Client: The target is a PemK/MazF family toxin of a type II toxin-antitoxin system, from unclassified Candidatus Riflebacteria. Its sequence is: MTRIKRGSVVLVEVVFSSGFGAKLRPALVISTSEYNKNRGEVIVSGITSNTKQLHDGDTVISEWEKAGLKVPSLATAILQTVKKDRIQKCLGQIDELDFARIEKNISAVIGFSIADKK

The starting design is a 65-residue minibinder: MNLEEFIESFSNEEQKKELKELKKQYGIYDPPIEKFIEENKIDEETKKEIYLLFAKQDDKDRLFQ

Predicted structure:
Amino acid sequence: MTRIKRGSVVLVEVVFSSGFGAKLRPALVISTSEYNKNRGEVIVSGITSNTKQLHDGDTVISEWEKAGLKVPSLATAILQTVKKDRIQKCLGQIDELDFARIEKNISAVIGFSIADKK
Amino acid sequence: MNLEEFIESFSNEEQKKELKELKKQYGIYDPPIEKFIEENKIDEETKKEIYLLFAKQDDKDRLFQ
């Protein structure tokens, strides 16, 4: 299994609202390597292909193809703590400049201050 | 063009039937979609359209919440 770290773009198994069936959905790992190493879960932000509707905390992913995504996509501020066994695959790593913008936009929604240096 | 119209545009009836079944439960990151593309030797342009149209269908689904 490819190592999961902060900035990894992963596929997470999500059960349909009907309770029958599941799909793999892309998500961005935002938890630190120490958190990820020491726990059975990681914290992720959801990724959507709905690039026409920007909500607070959304970030357009400029380098989506290099990150392993299949279509132009956004990183959202919709966060979830997921068990590692729900992570089925790592698609790649988010670009550093995209990640810096994502961090800033998520932090603004959550109400955290981000240090100036990354 | 919507996803239904796109699928109906396929001349290969086996591919059309398979795509109709795939759209019912799979998204672009699920293995059956990749398997369909590989096994049927779908060209790059058509592959991109499949990805875009299937993803657009999924945008209404708030599975991550």

How does it sit on the target?

Consultant: All the structures and outcomes we discuss are computed predictions, not experimental measurements. In one binder loop, Y29 lies against target L11, P26, L69, K70 and L91, while its neighbours I28 and D30 hydrogen-bond to target K70 and L24. Helix 3 pairs E34 with target K70, and helix 4 runs past target V71, K23 and S49. In the binder's tail, F64 rests on target A27, V44, G46 and Q80. This design is the running best unless a trial improves on it.

Client: Characterise the effect of Y29L, which replaces the tyrosine that covers the patch around target L11 and P26 and hydrogen-bonds to the target K70 backbone.

Consultant: Strongly unfavourable: predicted binding suffers, and the variant has no reliable placement. Leucine is hydrophobic, but probably cannot replace the broad ring and its hydroxyl.

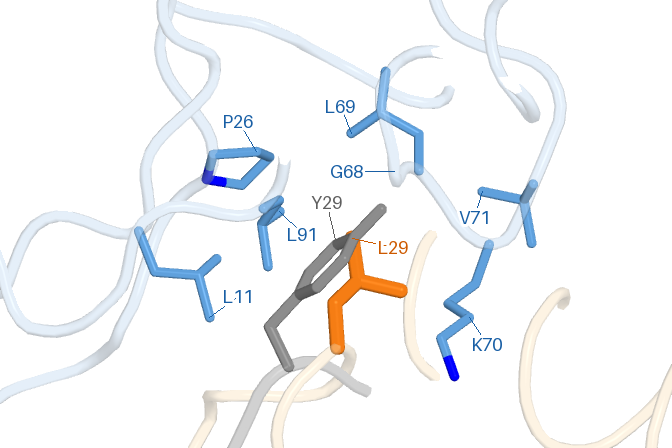
Y29L is shown with the old side chain gray, the new one orange, and target residues including L11, P26 and K70 blue. Here and below, any dashes link polar atoms that lie close in one sampled model; the text counts only contacts that most of the models share.

Client: Binder D61 only grazes target K23. Does D61E bring stronger predicted binding than the running best?

Consultant: No; predicted binding is about the same. The longer acid finds no lasting partner, so the position seems to contribute little.

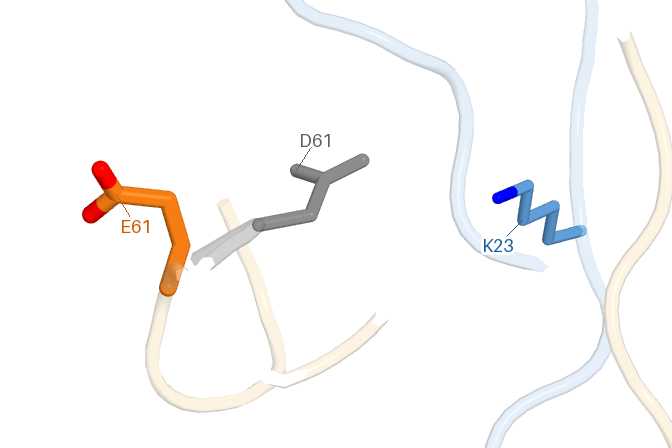
D61E is shown with target K23.

Client: Would Q25Y/D61K be a gain or a loss? Binder Q25 brushes target F16, A22 and K23, and D61 brushes that same lysine.

Consultant: Neither one, as modelled. Y25 skims target K23, and K61 puts a like charge near it. The binder's tail adds contacts with target T48, T76 and I78, but these shifts may be minor or cancel out.

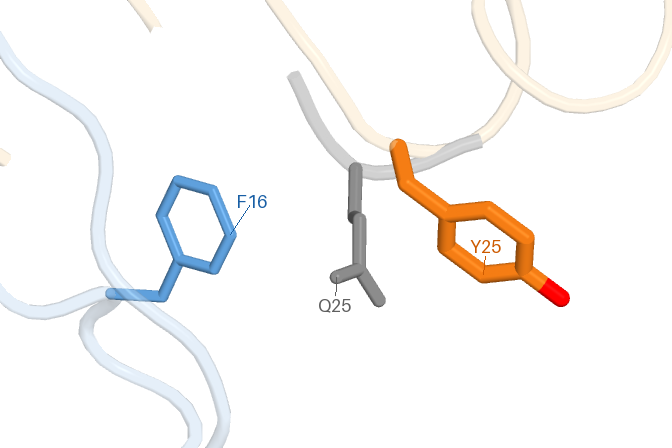
Q25Y is shown with target F16.

Client: Binder A55 rests on target V71, and binder D58 forms a salt bridge with target K23. Where does A55E/D58G stand relative to the running best?

Consultant: Level with it in the predictions. E55 forms a salt bridge with target R25 and a hydrogen bond to target S49. G58 loses contact, and binder D59 gives up hydrogen bonds to target S49 and N50. One polar network plausibly substitutes for another.

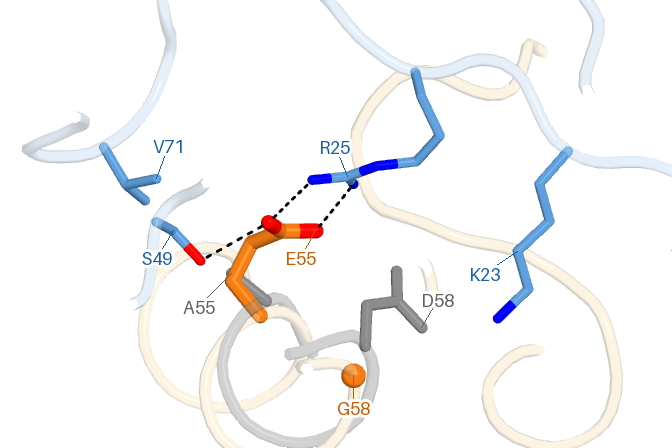
A55E and D58G are shown with target K23, R25, S49 and V71.

Client: Characterise the effect of F64Y, on the ring lying against target A27, V44, G46 and Q80.

Consultant: Neutral: computed binding is essentially unaltered. The tyrosine leaves that patch and only brushes target I78. The contacts don't explain why this costs so little.

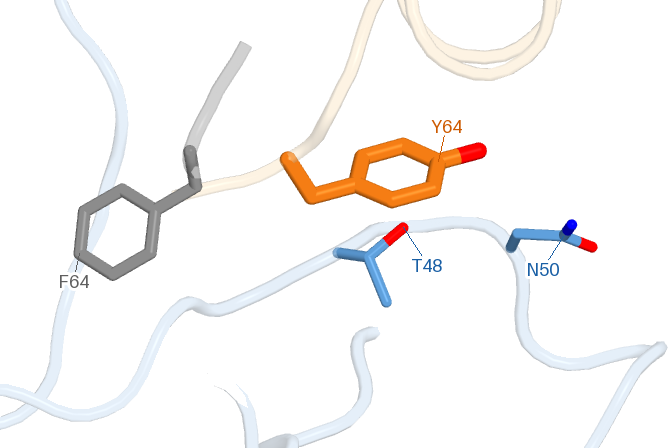
F64Y is shown with target T48 and N50, the old binder overlaid on the new pose.

Client: Binder D30 leans on target K23 and hydrogen-bonds to the target L24 backbone, while binder L63 touches target V14. Does D30S/L63P strengthen predicted binding?

Consultant: No, it is predicted to weaken. S30 holds no stable contact, and binder I28 loses its backbone hydrogen bond to target K70. P63 moves onto target G46, T76 and I78, and binder F64 adds target S45 and I78. The loop's losses may outweigh the tail's additions, though the two mutations aren't separated here.

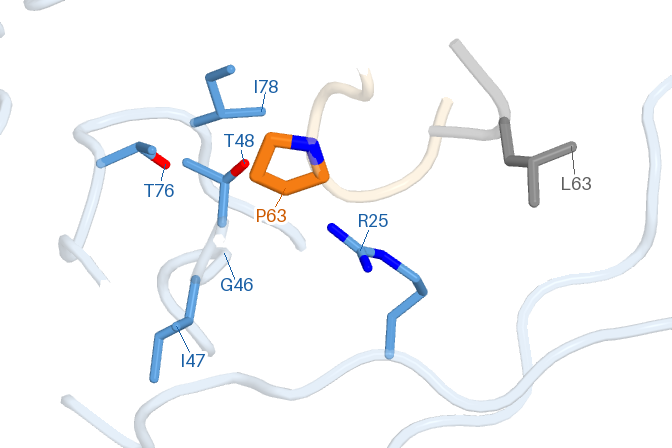
L63P is shown with target residues including G46, T76 and I78, the old binder overlaid on the new pose.

Client: Binder E34 has a salt bridge to target K70, and binder D59 hydrogen-bonds to target S49 and N50. Would E34Q/D59Q be a gain or a loss?

Consultant: Neither is predicted. Q34 hardly reaches target K70, and binder I28 loses its bond there. Q59 still lies against target S49 and N50 and bonds to the S49 backbone, so neutral amides appear adequate.

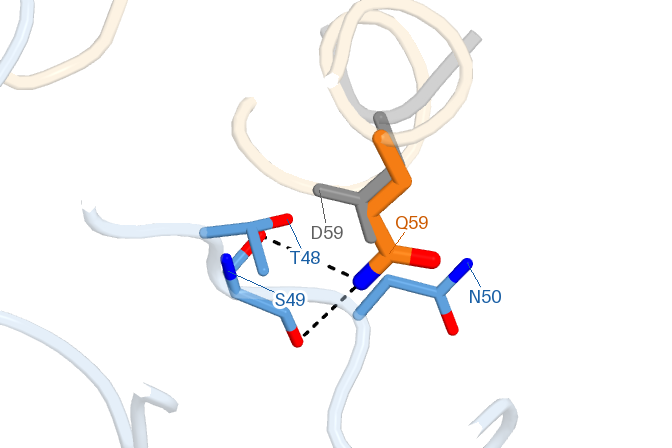
D59Q is shown with target T48, S49 and N50.

Client: Where does D30W/L52E stand? It replaces the aspartate beside target K23 and L24, and the leucine against target V71.

Consultant: Far behind the running best in predicted binding, with no dependable pose. Bulk in the loop or a charge beside a hydrophobic valine could each be responsible.

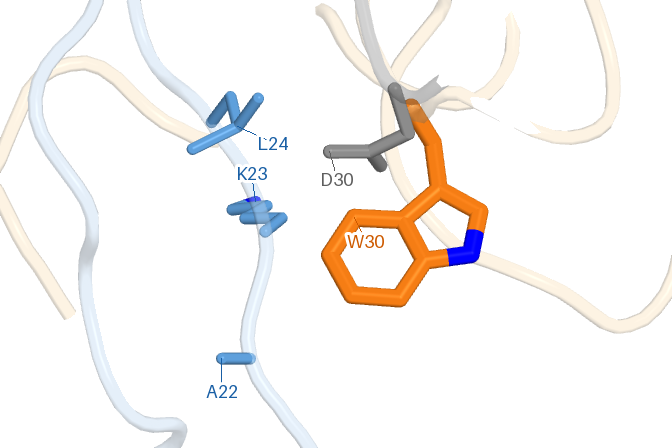
D30W is shown with target A22, K23 and L24.

Client: Characterise D30W/L63F, which changes that same aspartate along with the leucine touching target V14.

Consultant: Very unfavourable: modelled binding suffers badly. F63 contacts target V14 and R25, but W30 has no settled partner and binder I28 loses its bond to target K70. Both tryptophan variants fare poorly, which casts suspicion on D30W without isolating it.

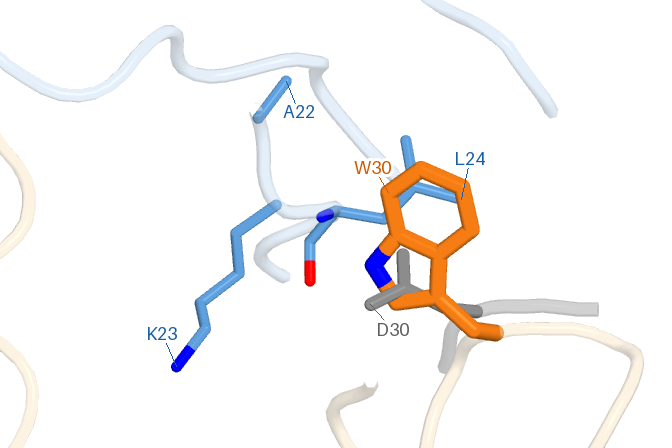
D30W is drawn beside target A22, K23 and L24.

Client: Binder Q25 lightly touches target F16, A22 and K23, while I28 rests on target V71 and bonds through its backbone to target K70. Does Q25Y/I28N bring stronger predicted binding?

Consultant: No, computed binding weakens greatly, and no trustworthy pose emerges. Q25Y is tolerated alongside D61K, so a polar asparagine beside target V71 is the likelier cause.

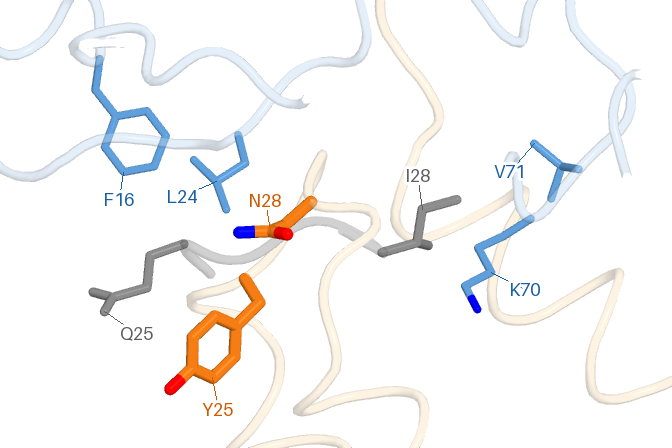
I28N and Q25Y are shown with target F16, L24, K70 and V71.

Client: Would E34W, replacing the acid paired with target K70, be a gain or a loss?

Consultant: A predicted loss. W34 lies against the lysine, but binder I28 loses its hydrogen bond and binder F64 slips off target V44 and G46. Since glutamine is tolerated here, bulk seems a better explanation than the missing charge.

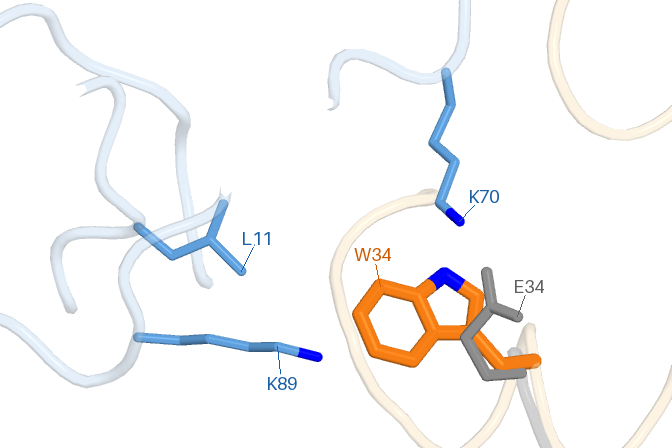
E34W is shown with target L11, K70 and K89.

Client: Where does Y29H/A55G stand? It changes the tyrosine on the patch around target L11 and P26, and the alanine on target V71.

Consultant: Far behind the running best, as modelled, and its placement is uncertain. Histidine is smaller and more polar than tyrosine, and glycine may loosen helix 4. Y29L suggests that losing the tyrosine could be enough.

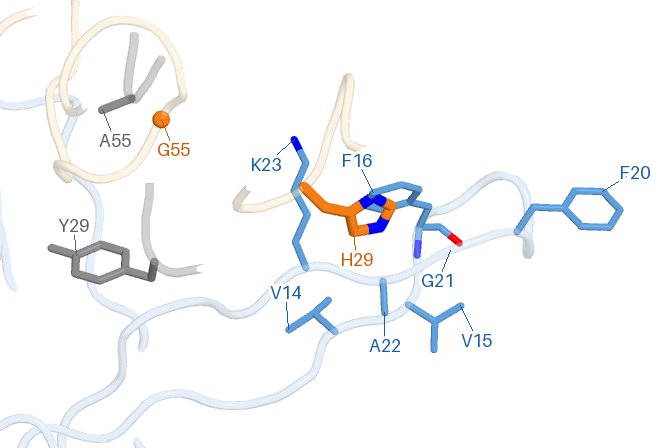
Y29H and A55G are shown with target residues including V14, F16 and K23, the variant overlaid on the earlier design's pose.

Client: Characterise D30T alone, at the position touching target K23 and bonding to the target L24 backbone.

Consultant: Strongly unfavourable for predicted binding. T30 keeps no steady contact, and binder I28 loses its bond to target K70. This isolates position 30: aspartate probably suits it by accepting a backbone hydrogen bond next to a positive lysine, an arrangement that serine, threonine and tryptophan all lose.

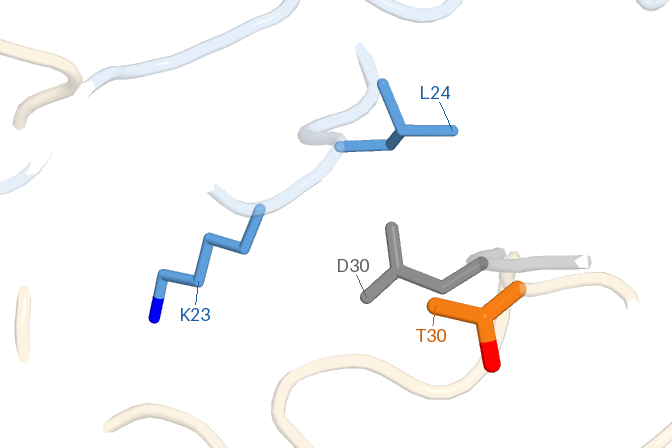
D30T is shown with target K23 and L24.

Client: Does E34Q by itself, removing the charge that pairs with target K70, strengthen predicted binding?

Consultant: No; the prediction roughly matches the running best. Q34 just grazes the lysine and binder I28 loses its bond there, while binder D59 gains one to the target S49 backbone. Neither lost interaction looks essential.

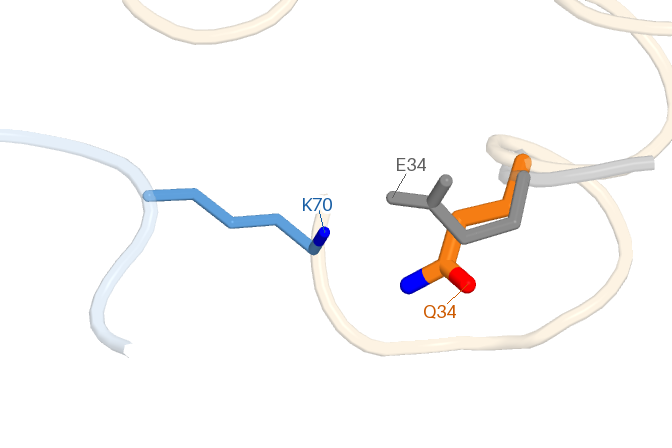
E34Q is shown with target K70.

Client: Would Q25M be a gain or a loss, given the glutamine's faint contact with target F16, A22 and K23?

Consultant: Neither one, by prediction. Methionine merely brushes target F16 and K23, probably too lightly for its hydrophobicity to matter. The starting design remains the running best.

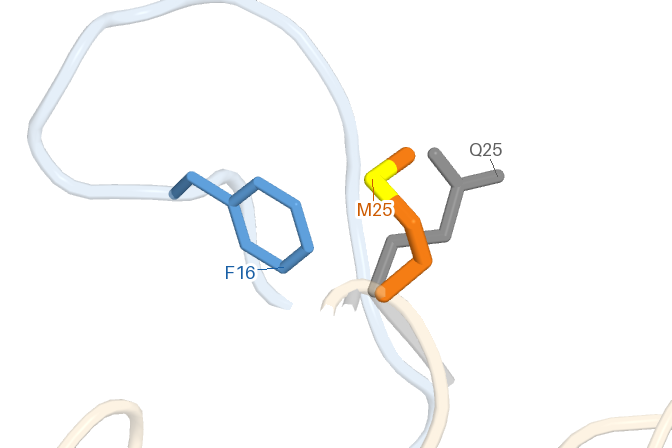
Q25M is shown with target F16.

Client: Where does I28V stand? It shortens the residue that rests on target V71 and bonds through its backbone to target K70.

Consultant: Ahead in predicted binding, so it becomes the running best. V28 only skims target K70. Binder Y51 gains a hydrogen bond to that lysine and binder D59 one to the target S49 backbone, while binder F64 leaves target V44. A smaller side chain that is still nonpolar may let helix 4 settle more favourably.

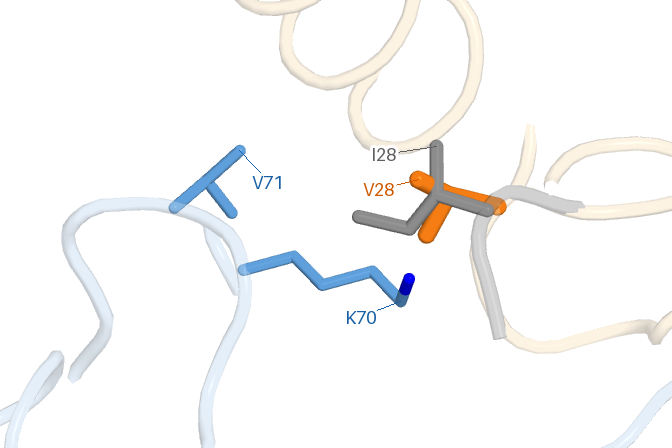
I28V is shown with target K70 and V71.

Client: With I28V carried forward, characterise P32E/L63P. Binder P32 has no stable target contact, and L63 now touches target V14 and R25.

Consultant: Favourable: predicted binding improves, and both mutations join the running best. E32 makes no lasting contact, while P63 sits on target G46, T48 and T76. Binder R62 gains contact with target H55 and a salt bridge to the target's D58, although binder Y51 and D59 lose hydrogen bonds. Proline may shape the tail to present the arginine, but P32E could also contribute. The earlier setback with D30S/L63P may therefore reflect the loss of D30.

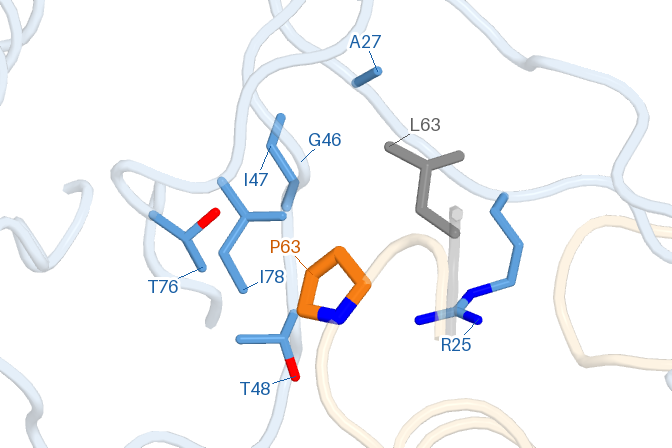
L63P is shown with target residues including G46, T48 and T76.

Client: Binder R62 now hydrogen-bonds to target H55, lies along target T76 and I78, and pairs with target D58. Does R62I bring stronger predicted binding?

Consultant: No, it is predicted to weaken sharply. I62 scarcely reaches target I78, and binder P63 loses target T48 and T76, though binder F64 picks up target A27. Isoleucine presumably lacks both the reach and the charge for this site.

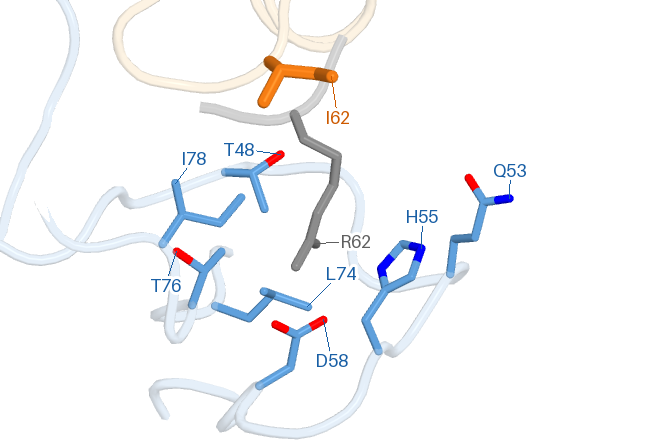
R62I is shown with target residues including H55, D58, T76 and I78.

Client: Would D58E/R62K be a gain or a loss? Binder D58 pairs with target K23 and bonds through its backbone to target R25, and R62 has the contacts just described.

Consultant: A large predicted loss, although both charges are preserved. E58 pairs with target R25, and K62 only brushes target I78. Binder K60 and D61 gain contacts, but P63 loses target T48 and F64 loses target V14. Lysine may be unable to replace arginine's flat, hydrogen-bonding guanidinium group, though D58E may share the blame.

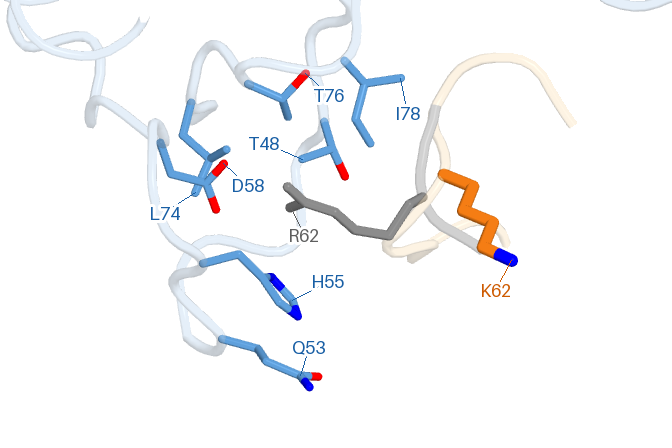
R62K is shown with target residues including H55, D58, T76 and I78.

Client: Which design is best overall?

Consultant: The one carrying I28V/P32E/L63P, which has a confidently modelled interface and is predicted to be far better than the start: MNLEEFIESFSNEEQKKELKELKKQYGVYDPEIEKFIEENKIDEETKKEIYLLFAKQDDKDRPFQ

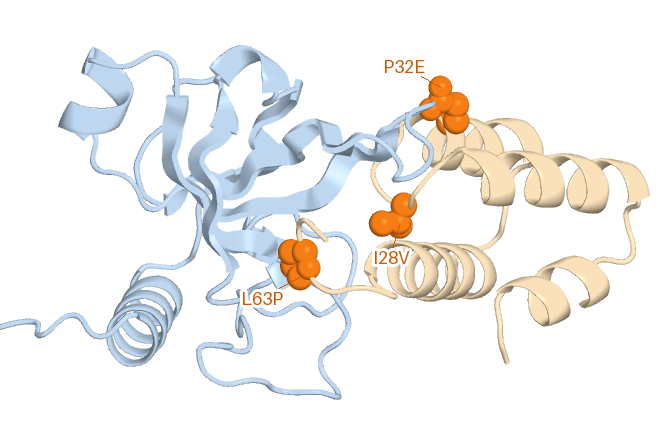
The final complex is shown with the target pale blue, the binder pale orange, and the side chains changed by I28V/P32E/L63P as orange spheres.

Client: What does this target want from a binder?

Consultant: The predictions favour two anchoring regions. One is the binder loop, with tyrosine at 29 covering target L11, P26, L69, K70 and L91, aspartate at 30, and a compact nonpolar valine at 28. D30 is worth keeping even though it is not among the final design's steady contacts.

The other is the tail, with arginine at 62 reaching target H55 and D58, proline at 63 against target G46, T48 and T76, and an aromatic ring at 64. The proline's benefit appears only together with glutamate at 32. Between these regions, helix 4 places L52 and A55 on target V71, and its acids D58 and D59 against target K23 and R25.

Binder positions 25 and 61 look permissive on the starting design, as does glutamine at 34. The predictions argue against replacing Y29, D30 or R62, against tryptophan at 34 and, less certainly, against a polar residue at 28. Even a substitution that preserves charge or hydrophobicity may lose the shape these sites favour.